The binder covers a largely helical patch, rich in acidic side chains, on a STAS/SEC14 domain-containing protein from Paenibacillus. The binder is an antibody Fv, and each chain is numbered sequentially. Its residues are marked heavy or light, and all others belong to the target. Every structure and effect described here is computed rather than measured.

Target: MAIVLDESAWPLVTINLGDQFDRETVDEYIAYWEKLLAGKTRFGIMMIQKGERGERPDREVTKLYMDWCKSHKEQISRSCAGIAVVTASSKLLALYKPVTALSTKKVYGCPGNVFAGEAEAQEWLGALLQKNQ

Starting design: VH: EVQLVESGGGLVQPGGSLRLSCAASGFTFSSYSMNWVRQAPGKGLEWVSWIGSSGLVTYYADSVKGRFTISRDNAKNSLSLQMNSLRDEDTAVYYCARIFVTKSGRYLSVWGQGTTVTVSS VL: DIQMTQSPSSVSASVGDRVTITCRASQGIYNGRAWYQQKPGKAPKFLIYAVSNLASGVPSRFSGSGSGTDFTLTISSLQPEDFATYYCLQDYKLPTTFGGGTKVEIK

Computed backbone of the complex, before any changes:
Amino acid sequence: MAIVLDESAWPLVTINLGDQFDRETVDEYIAYWEKLLAGKTRFGIMMIQKGERGERPDREVTKLYMDWCKSHKEQISRSCAGIAVVTASSKLLALYKPVTALSTKKVYGCPGNVFAGEAEAQEWLGALLQKNQ
Amino acid sequence: EVQLVESGGGLVQPGGSLRLSCAASGFTFSSYSMNWVRQAPGKGLEWVSWIGSSGLVTYYADSVKGRFTISRDNAKNSLSLQMNSLRDEDTAVYYCARIFVTKSGRYLSVWGQGTTVTVSS
Amino acid sequence: DIQMTQSPSSVSASVGDRVTITCRASQGIYNGRAWYQQKPGKAPKFLIYAVSNLASGVPSRFSGSGSGTDFTLTISSLQPEDFATYYCLQDYKLPTTFGGGTKVEIK
């Protein structure tokens, strides 16, 4: 479905990118990143991924997002305390657990992790947000 | 069947305010970003503002930033543009639109018929 | 913002003429480009998306081409109903930006 952005537990932000990583999703996700970075305060991201997404995105859409991340990595690393992926899928958990910390650091410059439940992710992000930055 | 219908245009003095509305039907409004685009008499198209499907993120043209506020009510399938501190150069036909086009074949370009705003002393 | 420079600003042509309208983006926009037709008193009508794809119901005398920063709209044999203003736009990067328009007048 469409992207869902939930700031009700600020500085913890919950994001669900929906069913597809298409151009409309990417445009809004980039715009949201820019809003977060303009605020000049630290935040943590909880990324909800319930299951496998639909069709693979076009290479042009993926490139657009990755190019944006590359050009903003330093800003992201200063403001984003960490990104926690939440999925109840044991398949996705097993796939993501070994690589998430390194890939998140490479793309965003911040800590990354994956969890089966939201409570665990919230505790992890809370600890990162309480560190002196 | 996909329709966008603007309303709320009119004559207003410089410094005044107007609120434009756009009623959407025939598609899942809450799944799509929306735009306001305007056209001054005898002039070209000028993008005014964009709002994401969530309503949380917005962009504005520099010419209207700080004076105009775009908003949406997804429960009512409604897009709005609050226009404050109006100037003569804001005189235009205002369109609400989905203008997103992609190679993926989901090009649902839809425009309303427009509503006219005239700012005149 | 990505600037869109459209030329010519106007053209006078006869029925049956070939008309070419050009647009230049201030940076690369990949396939995020389109063309609209607008007649007086009407909302813009979608013509061409993603460089060269015709929108539904658009006659085959319309075509688009181009790469990088430069792209064109061609009307191969101008018809009386093609008397209109044409706009290029980019939708690669927000905000969406438009060319200044080309008014096509029939002599």

Problem: Light K93 only grazes target R23. What is light K93F predicted to do to binding?

Solution: Reduce it. The variant cannot be placed reliably on the target, so its contacts offer no explanation.

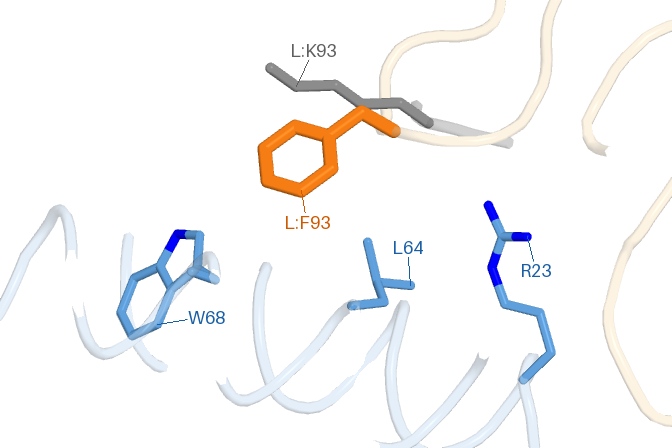
Light K93F near target R23, L64 and W68, with the old side chain gray, the new one orange and the target residues blue. Here and below, any dashes link polar atoms that lie close in one sampled model; the text follows the consensus of the predictions, so the two can differ.

Problem: Heavy S33 makes scant contact with target E24. Does heavy S33N hurt binding?

Solution: No, it is predicted to help greatly, and it joins the working design. Asparagine packs against E24 and hydrogen-bonds to both its side chain and its backbone, while heavy W50 gains contact with D27. The amide probably reaches partners that serine is too short to engage.

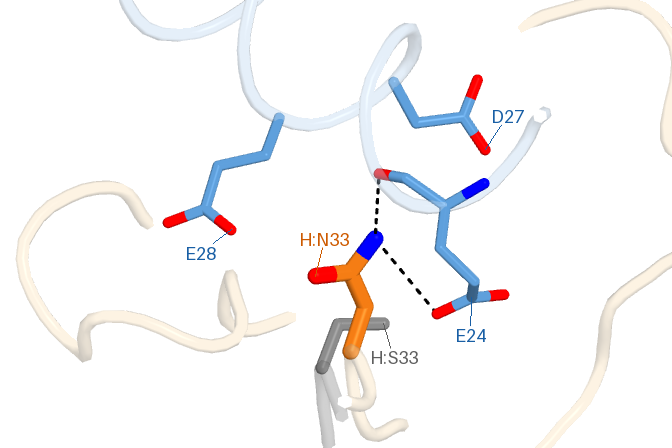
Heavy S33N with target E24, D27 and E28.

Problem: Heavy V101 brushes target R23. How does heavy V101L compare with the working design in affinity?

Solution: It matches it closely in the prediction, and valine stays. Leucine also just brushes R23, so its extra bulk seems to go unused.

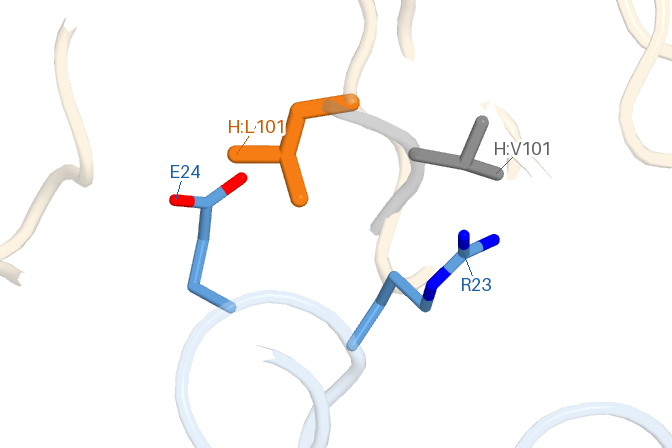
Heavy V101L with target R23 and E24.

Problem: Light D91 makes a backbone hydrogen bond to target R23. Does light D91K bind less well than the working design?

Solution: No, it is expected to bind just as well, and is not adopted. Lysine keeps that bond and adds salt bridges to E24 and D27. However, heavy Y32 loses its packing on E24, heavy N33 a backbone hydrogen bond to E24, and heavy K103 its contact with D58. Gains and losses may cancel.

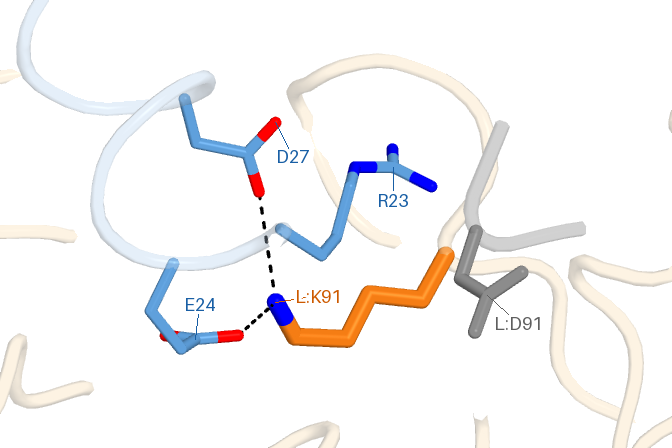
Light D91K with target R23, E24 and D27.

Problem: True or false: light D91T, replacing the same aspartate bonded to target R23, makes a weaker binder.

Solution: False; predicted binding barely shifts, and aspartate stays. Threonine preserves the backbone bond, which apparently needs no particular side chain.

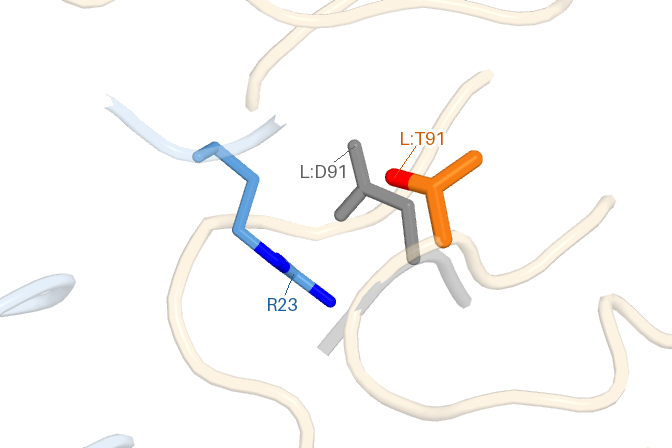
Light D91T with target R23.

Problem: Heavy K103 hydrogen-bonds to the backbone of target R56 and rests against P57 and D58. Is heavy K103R an improvement?

Solution: No, it is computed to be on par, so lysine remains. Arginine instead lies against E60 and forms a salt bridge with it, plausibly an even trade.

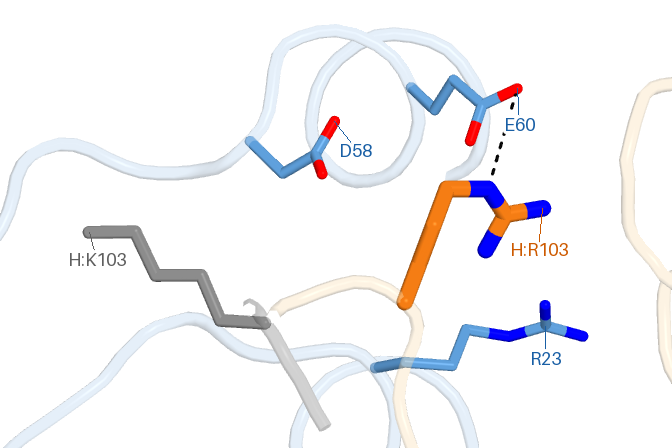
Heavy K103R with target R23, D58 and E60, the old binder overlaid on the new pose.

Problem: Heavy N33 packs against target E24 and hydrogen-bonds to its side chain and backbone. What is the binding consequence of heavy N33H?

Solution: Greatly reduced binding is predicted. Histidine retains the packing and backbone bonds but loses the side-chain hydrogen bond, and heavy W50 parts from D27. Serine lacks both of these contacts too, suggesting that they underlie asparagine's advantage.

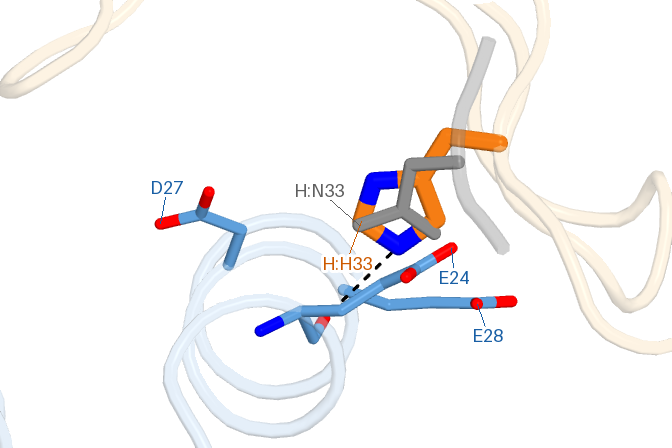
Heavy N33H with target E24, D27 and E28.

Problem: Heavy S54 holds target E28 through backbone and side-chain hydrogen bonds. Does heavy S54D hurt binding?

Solution: Yes, it badly hurts predicted binding. No trustworthy pose emerges, but replacing a hydroxyl donor with a negative charge beside a glutamate probably turns attraction into repulsion.

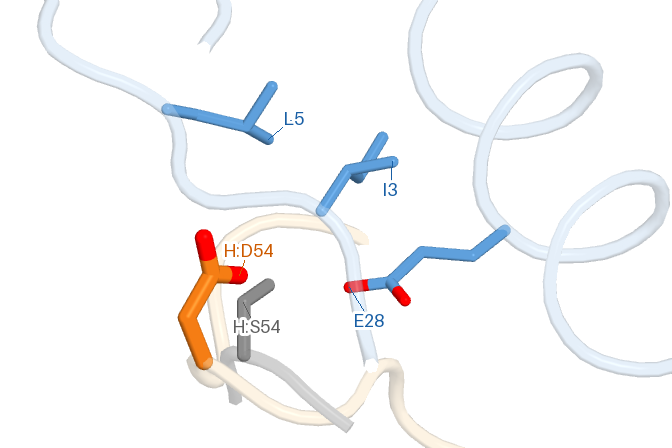
Heavy S54D with target I3, L5 and E28.

Problem: Heavy K103 meets target R56, P57 and D58. How does heavy K103N compare with the working design?

Solution: Its predicted affinity falls short. Asparagine exchanges those contacts for a hydrogen bond to E60, and heavy L56 gains contact with target Y32. Since arginine is tolerated, length or positive charge probably matters beside these acidic residues.

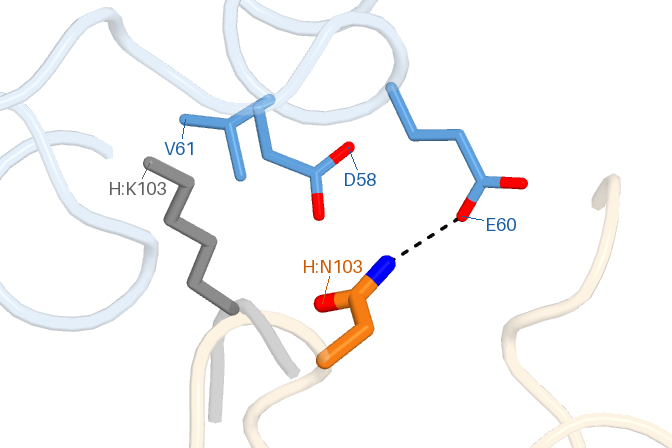
Heavy K103N with target D58, E60 and V61, the old binder overlaid on the new pose.

Problem: Heavy F100 lies against target E24. Does heavy F100Y bind less well than the working design?

Solution: No, it is modelled to bind just as well, and phenylalanine stays. Tyrosine leans on R23 instead, so either ring seems to find comparable packing.

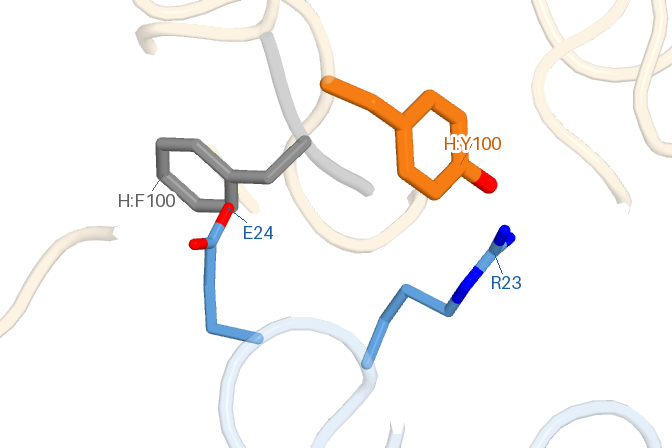
Heavy F100Y with target R23 and E24.

Problem: Heavy W50 covers target D27, E28 and A31. True or false: heavy W50H makes a weaker binder.

Solution: True, it is predicted to be far weaker. Its placement is uncertain, but the smaller, more polar ring probably cannot span the helical surface that tryptophan covers.

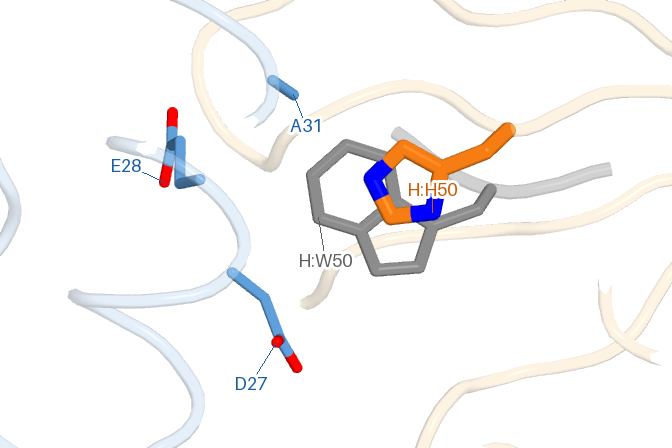
Heavy W50H with target D27, E28 and A31.

Problem: Light Y92 makes a backbone hydrogen bond to target R23 and sits against L64. Is light Y92N an improvement?

Solution: No, it is a large step backward in predicted binding. Losing aromatic packing against leucine is a plausible cause, though there is no dependable pose to check.

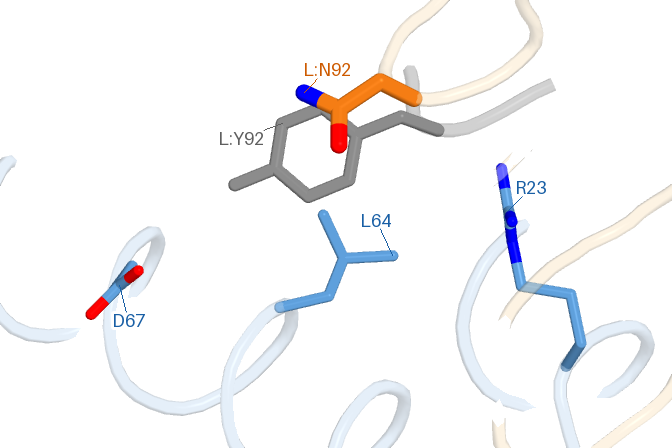
Light Y92N with target R23, L64 and D67, the variant overlaid on the earlier design's pose.

Problem: Heavy Y32 packs against target E24. What does heavy Y32K do to binding?

Solution: It enhances predicted binding and enters the working design. Lysine hardly touches E24, and heavy K103 loses contact with D58, so the contacts do not explain the gain. Longer-range attraction to the acidic patch may contribute.

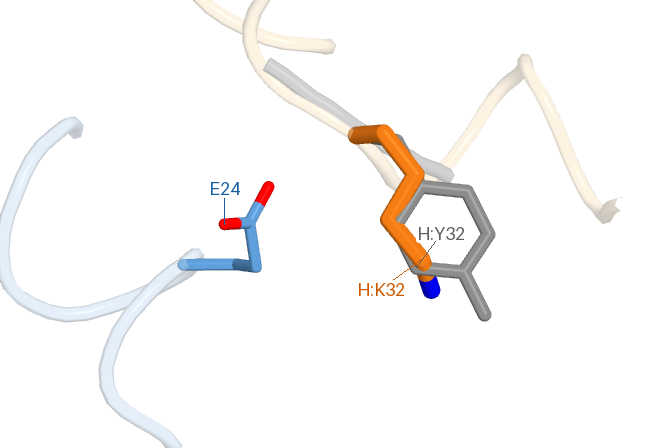
Heavy Y32K with target E24.

Problem: Light D91 still makes its backbone hydrogen bond to target R23. Does light D91E hurt binding?

Solution: No, computed binding is essentially unchanged, and aspartate remains. Glutamate keeps the bond, as lysine and threonine do, again suggesting that the backbone does the work.

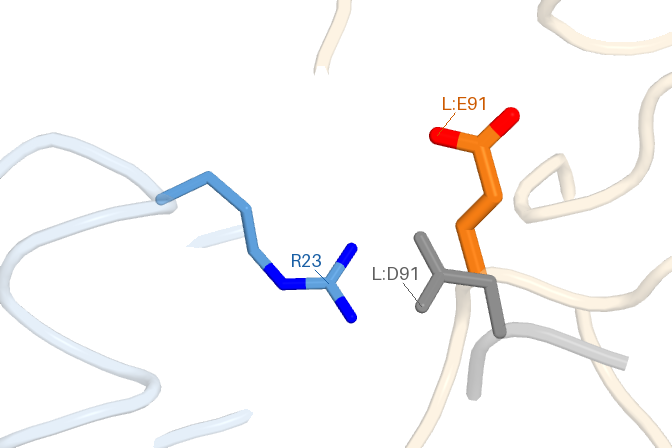
Light D91E with target R23.

Problem: Heavy S31 lightly touches target A2 and E24. How does heavy S31Y compare with the working design?

Solution: Its expected affinity is a close match, and serine stays. Tyrosine rests on M1 and A2 and hydrogen-bonds to the M1 backbone, while heavy L56 meets target Y32. Chain ends are often mobile, so contacts there may be worth little.

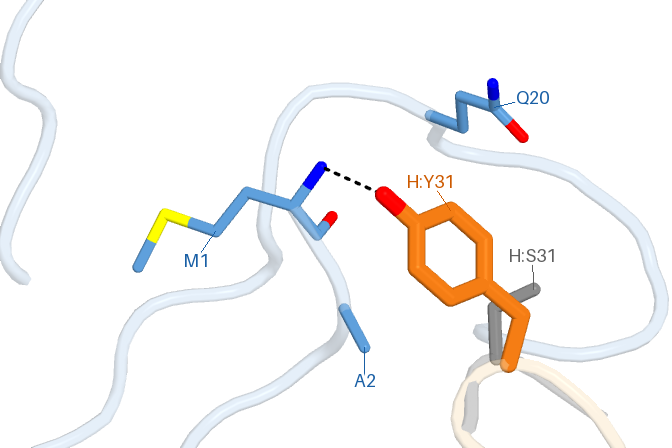
Heavy S31Y with target M1, A2 and Q20.

Problem: Heavy V57 nestles against target A31 and Y32. Is heavy V57F an improvement?

Solution: No, it is a predicted step backward. Phenylalanine additionally reaches L5 and E28, and heavy N33 gains a hydrogen bond to D27. Yet heavy N33 loses its bond to the E24 backbone, and heavy W50 loses contact with E28 and A31. The larger ring probably crowds more valuable neighbours.

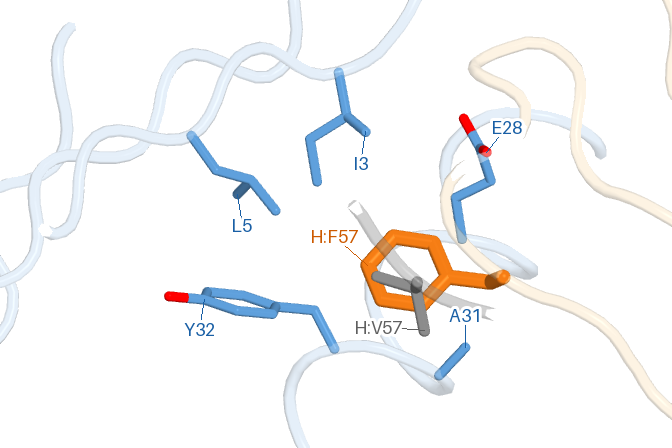
Heavy V57F with target I3, L5, E28, A31 and Y32.

The best design overall carries the substitutions heavy S33N + Y32K. It is predicted to bind far better than the starting design, and its interface is modelled with confidence.

Final design: VH: EVQLVESGGGLVQPGGSLRLSCAASGFTFSSKNMNWVRQAPGKGLEWVSWIGSSGLVTYYADSVKGRFTISRDNAKNSLSLQMNSLRDEDTAVYYCARIFVTKSGRYLSVWGQGTTVTVSS VL: DIQMTQSPSSVSASVGDRVTITCRASQGIYNGRAWYQQKPGKAPKFLIYAVSNLASGVPSRFSGSGSGTDFTLTISSLQPEDFATYYCLQDYKLPTTFGGGTKVEIK

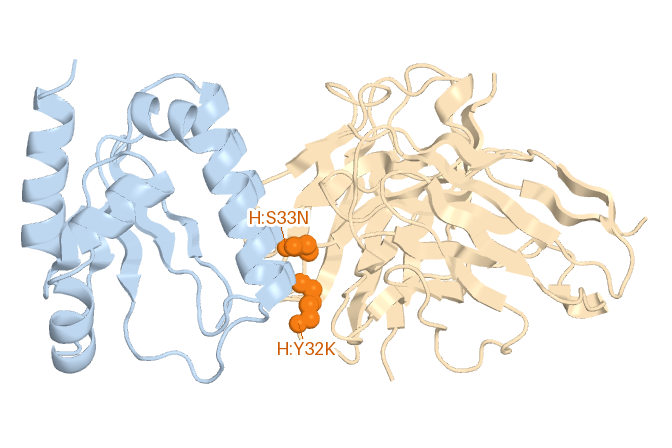
The final complex, with the target pale blue, the binder pale orange and the side chains that differ from the start as orange spheres.

The predictions favor a binder that meets the target's acidic helix with well-fitted hydrogen-bond donors: asparagine at heavy 33 for E24, and serines at heavy 53 and 54 for E28. They also favor large aromatics, heavy W50 across D27, E28 and A31, and light Y92 against L64. In the final model, heavy R98 forms a salt bridge with E24 and heavy Y59 hydrogen-bonds to E34, though neither is tested by substitution.

Around this core, the preferred choices are lysine at heavy 32, lysine or arginine at heavy 103, and compact valine at heavy 57. Light 91 accepts varied side chains, and heavy 31, 100 and 101 tolerate the changes tried without benefit. The predictions argue against an acid at heavy 54, histidine at heavy 33 or 50, asparagine at heavy 103 or light 92, and phenylalanine at heavy 57 or light 93. Above all, they favor preserving the fit around target E24 and E28 over simply adding contacts.